The target is a NifU family protein from Ureaplasma.

Target sequence: MPNKYTPDMHEQDLKKIQSVLNDLRIYVQADGGDFIFDRYENQIVYIQLSGACVGCFLTNVTYEENLKKILMQEVPNIKDVVLTQPNNANPLNPLPFKI

Starting nanobody, numbered sequentially rather than by an antibody scheme: QVQLVESGGGLVQTGGSLRLSCAASGRTPKIFAMGWFRQAPGKEREFVSSIRHILDRTFYANSVKGRFTISRDNAKNTVYLQMNSLKAEDTAVYYCAADTEFKARYTMTEDFAYWGQGTQVTVSS

Folding the sequences together gives this model.
Amino acid sequence: MPNKYTPDMHEQDLKKIQSVLNDLRIYVQADGGDFIFDRYENQIVYIQLSGACVGCFLTNVTYEENLKKILMQEVPNIKDVVLTQPNNANPLNPLPFKI
Amino acid sequence: QVQLVESGGGLVQTGGSLRLSCAASGRTPKIFAMGWFRQAPGKEREFVSSIRHILDRTFYANSVKGRFTISRDNAKNTVYLQMNSLKAEDTAVYYCAADTEFKARYTMTEDFAYWGQGTQVTVSS
Repeated sequence: MPNKYTPDMHEQDLKKIQSVLNDLRIYVQADGGDFIFDRYENQIVYIQLSGACVGCFLTNVTYEENLKKILMQEVPNIKDVVLTQPNNANPLNPLPFKI
Repeated sequence: QVQLVESGGGLVQTGGSLRLSCAASGRTPKIFAMGWFRQAPGKEREFVSSIRHILDRTFYANSVKGRFTISRDNAKNTVYLQMNSLKAEDTAVYYCAADTEFKARYTMTEDFAYWGQGTQVTVSS
């Protein structure tokens, strides 16, 4: 039978997820942003994007896409990566931030 | 900006080994990847190997897999290319490359913004 996703596999993957995210935080924090690991459930990684990285939002799609790609490269069992913010608590205000 | 200085090139016999080094200097921005490309006379520059500094993920061209090993020294911003079982077809100018943008993969010339001046590797029989 193909392998089932066991609790041991979950624990190993969780540790790897946290290691990858810790390394990535250094780069995100250098741009004035941050993120918080929320949870890993049903092979889905939940991350909250935080901080005052409104300027970084101009490249936000690139960061999100590459962050997801790196996580899924390093932990192939991940089915998806979900960013839980800034969906409604981080409004992009174009007037005070726009060039 | 980032400056790259290659060393370790030279003349070596078929079956021999060389170790290339590339040191990066510069205050900012943060280096996310370093790698090696090569160019033989009359040919386009081709990818050899690279390392993504986050988790030290390595990439290799098929032509060098199993013979070349890329590694780095975190403390020195230095990348190494150990080249074993060298063949005449490995003769080229080897260029160090680096990039400061966050990406998941670094295997194309367009992935790298900074380039060294190159070091000649010549493999003779």

All structures and effects on binding described here are computational predictions, not measurements.

## Round 1

The nanobody receives I54→L in CDR2, with F102→S and K103→P in CDR3. I54 packs against target L24 and Y27, F102 lies among target L24, Y63, N66, L67 and I70, and K103 only grazes the target.

Together, the changes are predicted to destabilize the complex severely. No reliable pose emerges. Losing a well-packed aromatic ring is a plausible cause, though proline may also distort the loop.

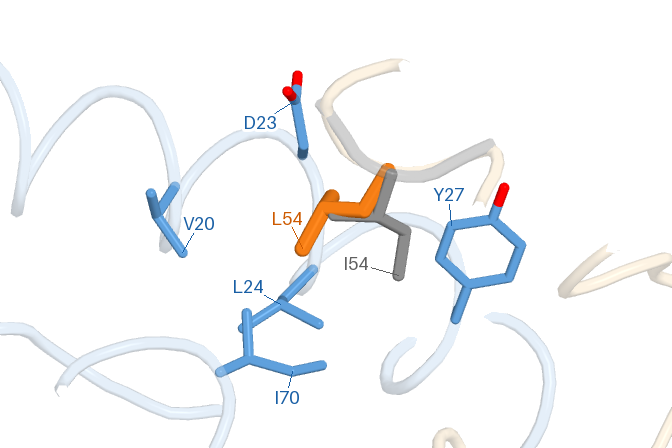
I54→L overlaid on the baseline pose near target L24 and Y27, with the old side chain gray, the new one orange and target residues blue. In every panel, a dashed line is a polar contact in that particular model; only those that persist from model to model count as bonds in the text.

## Round 2

F102→Y adds a hydroxyl to the ring nestled against target L24, L67 and I70. It comes with E110→S, at a CDR3 position without steady contact.

The pair is predicted to stabilize the complex greatly and becomes the baseline. The pose shifts: Y102 packs on target I70 and Q73 and hydrogen-bonds to E74. Binder L55 gains target K16, while binder K30 leaves Y27 and binder R52 leaves I70 and Q73. Tyrosine probably suits this site by combining a broad ring with a donor for the carboxylate, although its effect is not separated from that of S110.

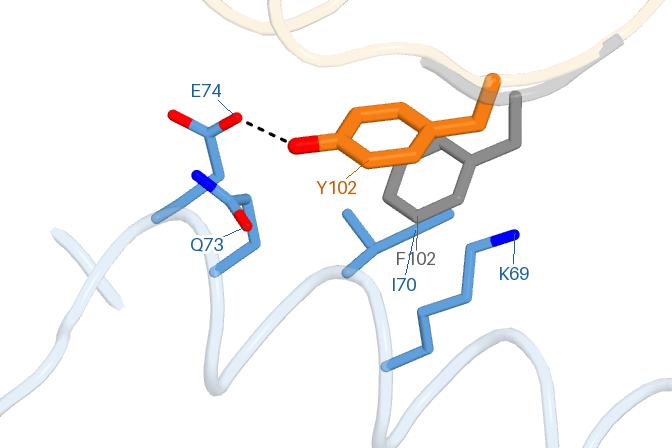
F102→Y near target I70, Q73 and E74, with the old binder overlaid on the new pose.

## Round 3

Next come F32→W in CDR1 and L55→R in CDR2. F32 rests on target Y27, while L55 packs on target K16, S19 and V20 and makes a backbone hydrogen bond to D23.

The variant is predicted to destabilize the complex strongly. Yet W32 adds target L24 and I70, and R55 forms a salt bridge with target E74 while losing S19. These contacts do not explain the result.

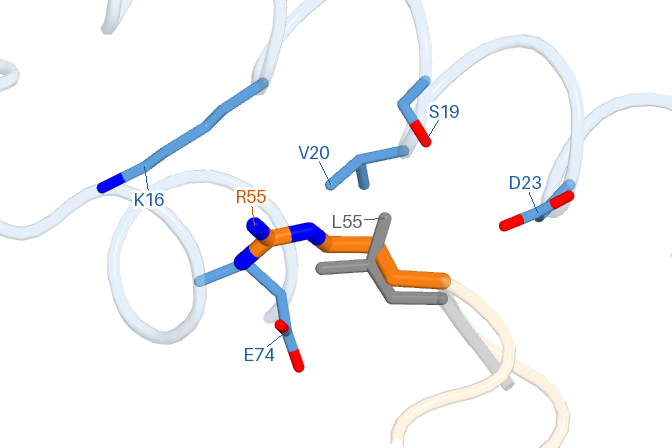
L55→R beside target K16, V20, D23 and E74.

## Round 4

This round combines I31→H, L55→H and Y102→E. The backbone of I31 in CDR1 hydrogen-bonds to target Y27, L55 covers target V20, and Y102 bonds to target E74.

A large destabilization is predicted, with no dependable pose. Glutamate would bring a negative charge toward target E74, and both histidines replace hydrophobic side chains, so several causes are possible.

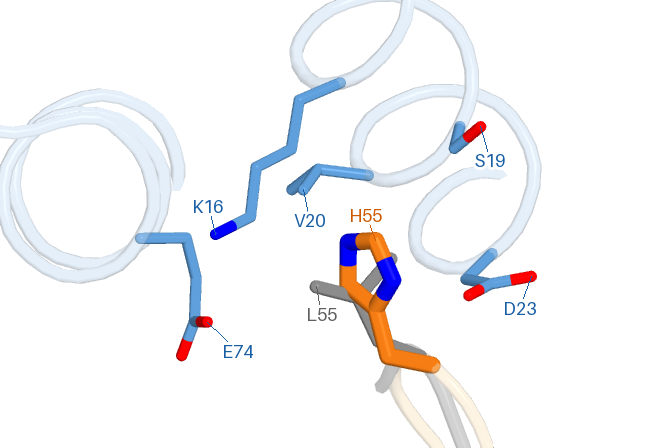
L55→H overlaid on the baseline pose near target K16, S19 and V20.

## Round 5

K30→F replaces a CDR1 lysine that forms a salt bridge with target D31. Y102→V replaces the ring lying on target I70 and Q73.

These changes are predicted to destabilize the complex sharply, and the binder cannot be placed with confidence. Both new residues are hydrophobic, but neither can supply its predecessor's polar bond, which may be the problem.

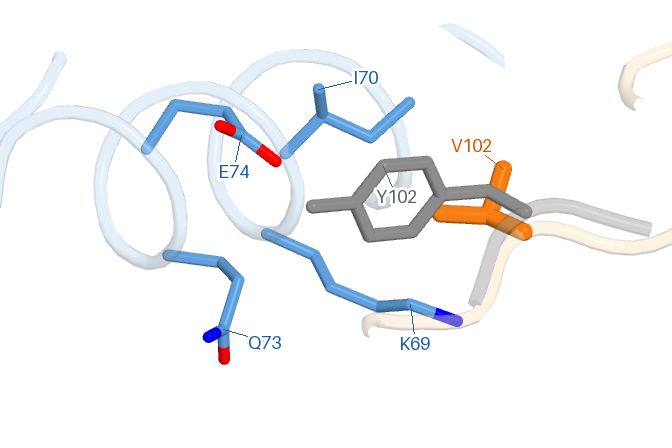
Y102→V overlaid on the baseline pose near target I70, Q73 and E74.

## Round 6

The same positions now receive K30→D and Y102→D. Their baseline partners include target D31 and E74, respectively.

The prediction is a heavily destabilized complex without a settled pose. Each aspartate would face an acidic target residue, so repulsion is a reasonable inference.

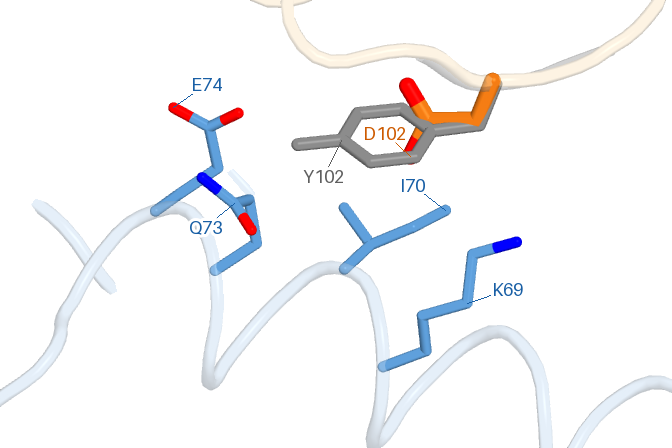
Y102→D overlaid on the baseline pose near target Q73 and E74.

## Round 7

R52→D in CDR2 accompanies Y102→N. Both original residues engage target E74, the arginine through a salt bridge and the tyrosine through a hydrogen bond.

This pair is predicted to destabilize the complex greatly and yields no trustworthy pose. Aspartate reverses the charge facing E74, and asparagine, though a donor, probably lacks tyrosine's reach and packing surface.

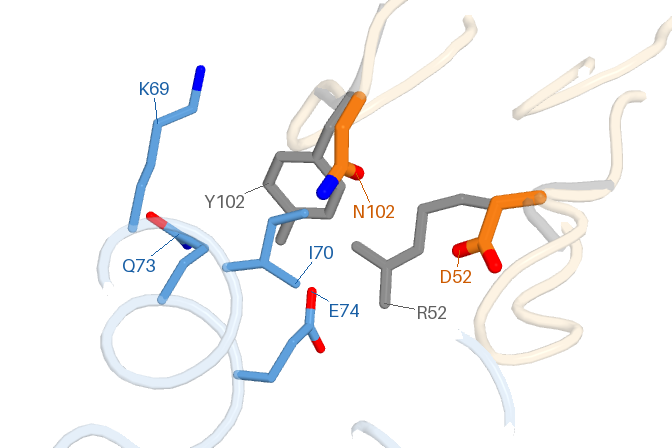
Y102→N and R52→D overlaid on the baseline pose near target I70 and E74.

## Round 8

The changes are P29→G and I31→Y in CDR1, plus R52→V. P29 touches target A30, I31 bonds to target Y27 through its backbone, and R52 pairs with target E74.

The complex is predicted to be far less stable. Y31 keeps the backbone bond and binder F32 gains target L58, but G29 and V52 make no steady contact. The lost salt bridge may matter, as may glycine's flexibility.

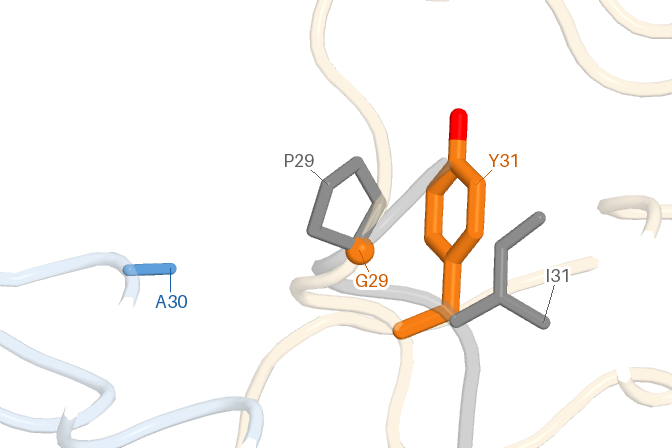
I31→Y and P29→G, with target A30.

## Round 9

F32→Y adds a hydroxyl to the ring on target Y27, while Y102→F removes the one bonded to target E74.

The exchange is predicted to destabilize the complex. Y32 gains a hydrogen bond to target D31, but the pose shifts and F102 returns to its starting contacts around target L24 and L67. Binder R52 regains I70 and Q73, while binder I31 loses its bond to Y27. This reversal suggests that the hydroxyl at 102 helps select the pose.

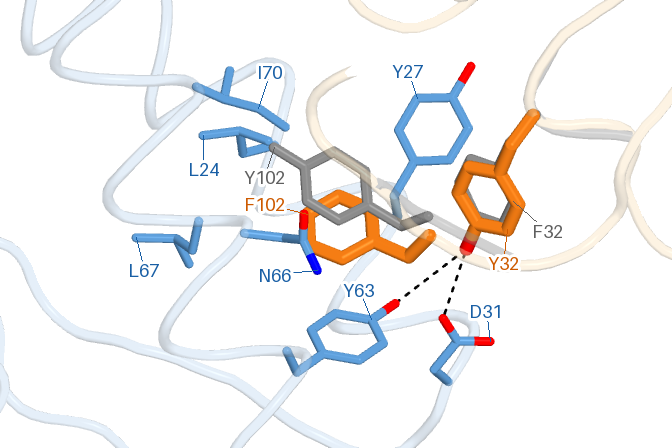
Y102→F and F32→Y near target L24, Y27, D31 and I70, with the old binder overlaid on the new pose.

## Round 10

K30→Q and R52→Y replace the residues that form salt bridges with target D31 and E74.

Predicted stability falls steeply, and no convincing pose remains. Glutamine and tyrosine can both hydrogen-bond, but that apparently does not make up for removing both positive charges.

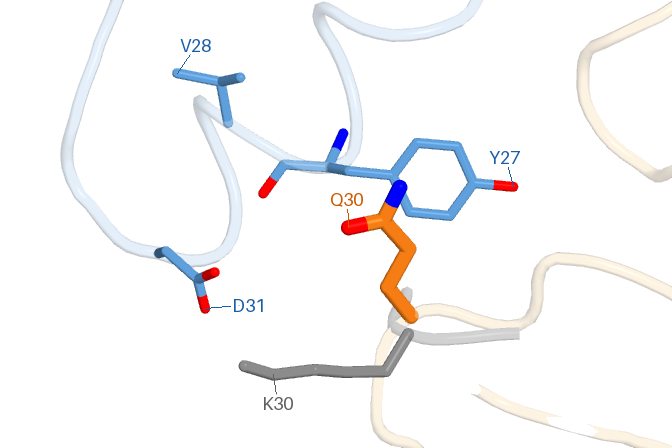
K30→Q overlaid on the baseline pose near target Y27, V28 and D31.

## Round 11

Each CDR receives a change: P29→E, H53→N and R105→E. P29 packs on target A30, H53 brushes target D23 and Y27, and R105 has no lasting contact.

The set is predicted to stabilize the complex and becomes the baseline. E29 retains A30, N53 hydrogen-bonds to Y27, and binder Y102 now also packs on target E74, while E105 stays out of contact. The compact amide at 53 may fit a polar partner better than histidine does, but the gain belongs to all three changes together.

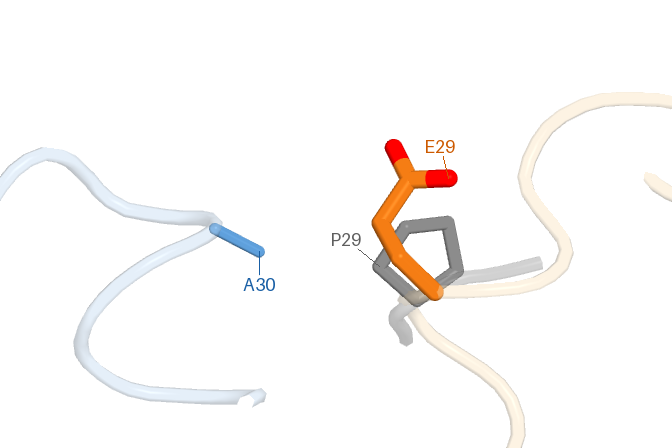
P29→E beside target A30.

## Round 12

K30→Y, F32→V and R52→N replace the binder's partners for target D31, Y27 and E74, respectively.

The trio is predicted to destabilize the complex markedly, leaving the pose unresolved. Removing both salt bridges while shrinking the side chain on Y27 probably takes away too much support.

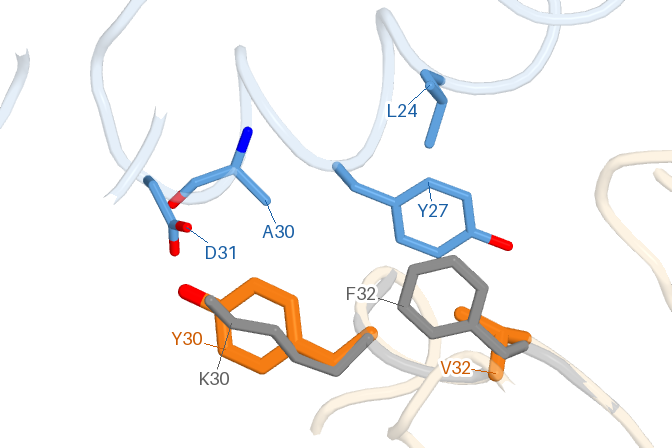
K30→Y and F32→V overlaid on the baseline pose near target Y27 and D31.

## Round 13

This variant carries R52→S, N53→G and A113→D. R52 pairs with target E74, N53 bonds to target Y27, and A113 in CDR3 has no steady partner.

The predicted destabilization is large. S52 and D113 make no stable contact, and G53 only skims the target. Binder R57 picks up a salt bridge with E74 but also approaches the like charge of target K16, so it seems a poor stand-in for R52.

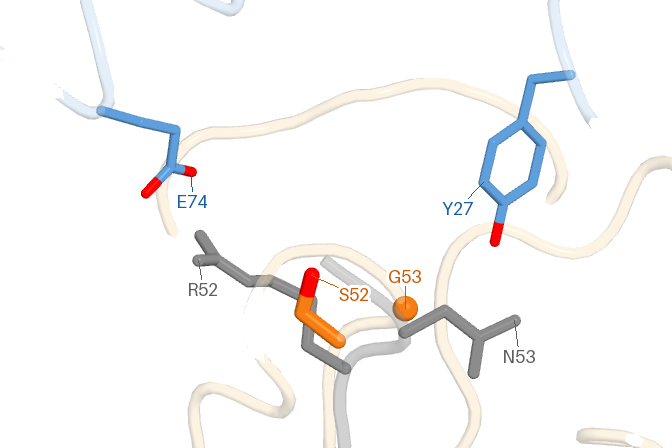
N53→G and R52→S near target Y27 and E74.

## Round 14

I31→L and N53→V alter two residues that hydrogen-bond to target Y27. Y102→N alters the one packed on target I70, Q73 and E74.

The combination is predicted to destabilize the complex severely, with no credible pose. Leucine could keep a backbone bond, so the missing amide at 53 and ring at 102 are likelier causes.

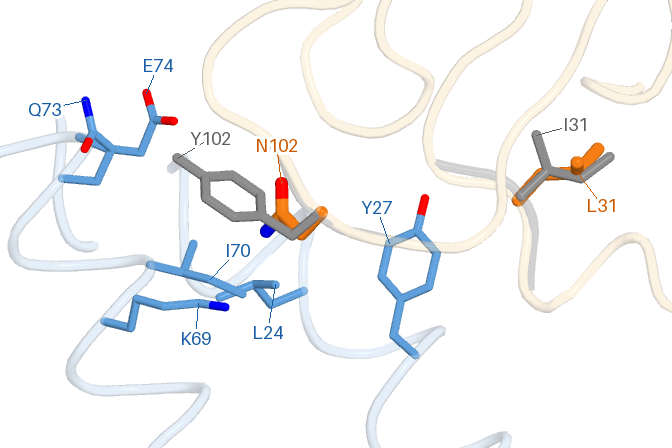
Y102→N and I31→L overlaid on the baseline pose near target Y27, I70 and E74.

## Round 15

Within CDR3, A104→I enlarges a residue touching target Q73, and M108→E changes one with no regular contact.

Predicted stability is essentially unchanged, and the baseline stays. I104 still packs on Q73, binder Y102 loses that contact, and E108 finds no partner. The extra bulk seems tolerated without adding anything.

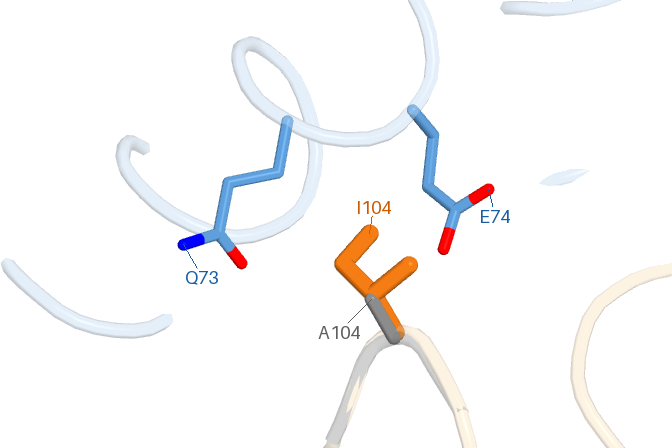
A104→I beside target Q73 and E74.

## Round 16

The changes are F32→L, L55→Y and Y102→F. F32 lies on target Y27, L55 on target K16, S19 and V20, and Y102 bonds to target E74.

They are predicted to destabilize the complex. L32 keeps Y27, and Y55 bonds to target D23 and reaches I70 and E74. However, the pose shifts, F102 moves toward target L24 and N66, and binder K30, I31 and N53 lose their polar bonds. As in round 9, the missing hydroxyl at 102 may drive the rearrangement.

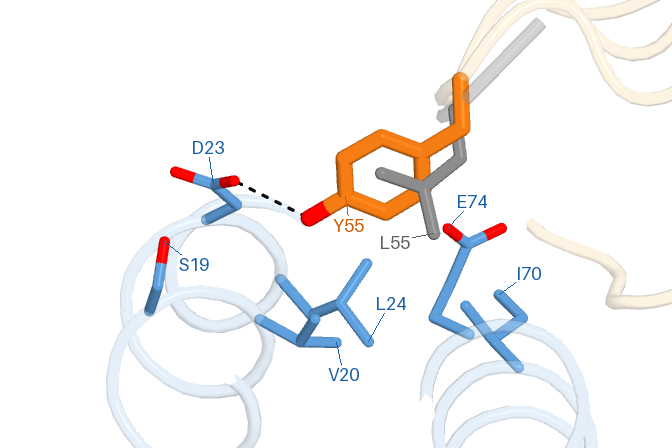
L55→Y near target V20, D23, I70 and E74, with the old binder overlaid on the new pose.

## Round 17

K30→F is paired with Y102→S, again replacing partners of target D31 and E74.

A much less stable complex is predicted. F30 packs only on target A30, S102 only on target I70, and binder I54 loses E74. Serine has a hydroxyl but is probably too short to place it where tyrosine does.

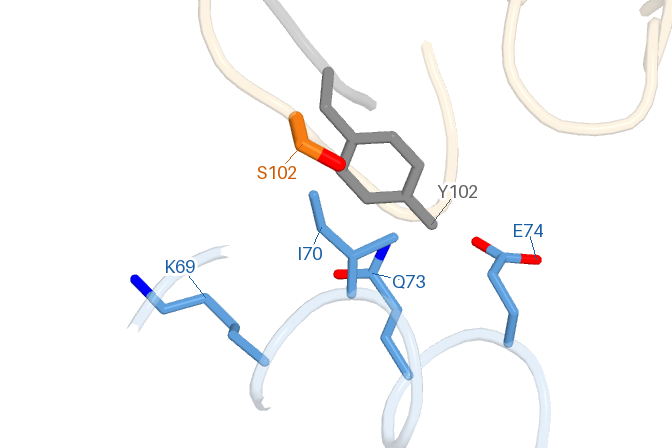
Y102→S near target I70, Q73 and E74.

## Round 18

This round makes K30→R, I54→L and L55→S. K30 pairs with target D31, I54 packs on target V20, D23, L24 and E74, and L55 covers target K16, S19 and V20.

The changes are predicted to destabilize the complex. R30 and L54 preserve their predecessors' contacts, whereas S55 keeps only the backbone bond to D23. Lost packing at 55 is the likeliest explanation.

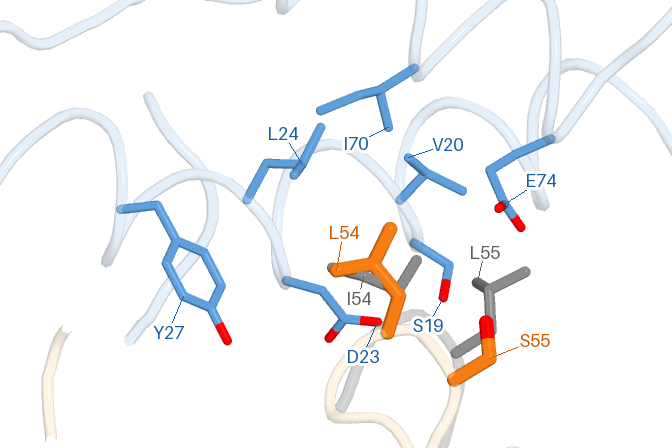
I54→L and L55→S near target S19, V20, D23 and L24.

## What the predictions favor

The best design comes from round 11 and carries P29→E, H53→N, F102→Y, R105→E and E110→S. Its complex is predicted to be far more stable than the starting one, with moderate confidence in the interface.

Final sequence: QVQLVESGGGLVQTGGSLRLSCAASGRTEKIFAMGWFRQAPGKEREFVSSIRNILDRTFYANSVKGRFTISRDNAKNTVYLQMNSLKAEDTAVYYCAADTEYKAEYTMTSDFAYWGQGTQVTVSS

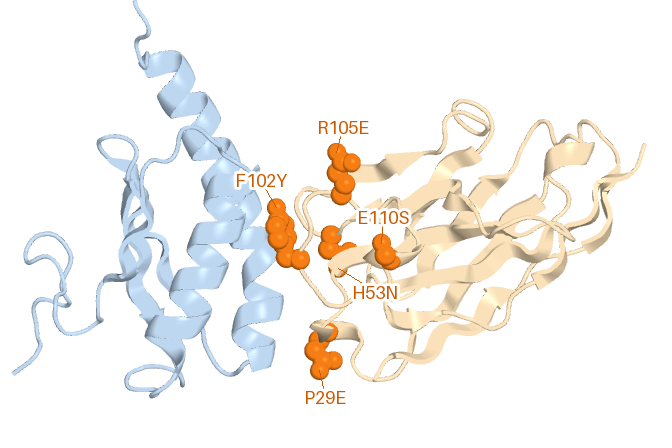
The final complex, with the target pale blue, the binder pale orange and side chains that differ from the start as orange spheres.

On this helical surface, the predictions favor tyrosine at binder position 102, packing on target I70 and Q73 and bonding to E74. They favor positive charges at binder 30 and 52, facing target D31 and E74, and aliphatic side chains at 54 and 55 over the patch around target V20 and L24. Target Y27 is best met by binder F32, a small hydrogen-bonding residue at 53 and the backbone of 31.

Because changes always come in groups, these individual preferences are inferences. The predictions argue against shrinking Y102 or removing its hydroxyl, neutralizing or reversing either salt bridge, and putting polar or charged residues at 55. Extra contacts alone do not ensure a better predicted complex.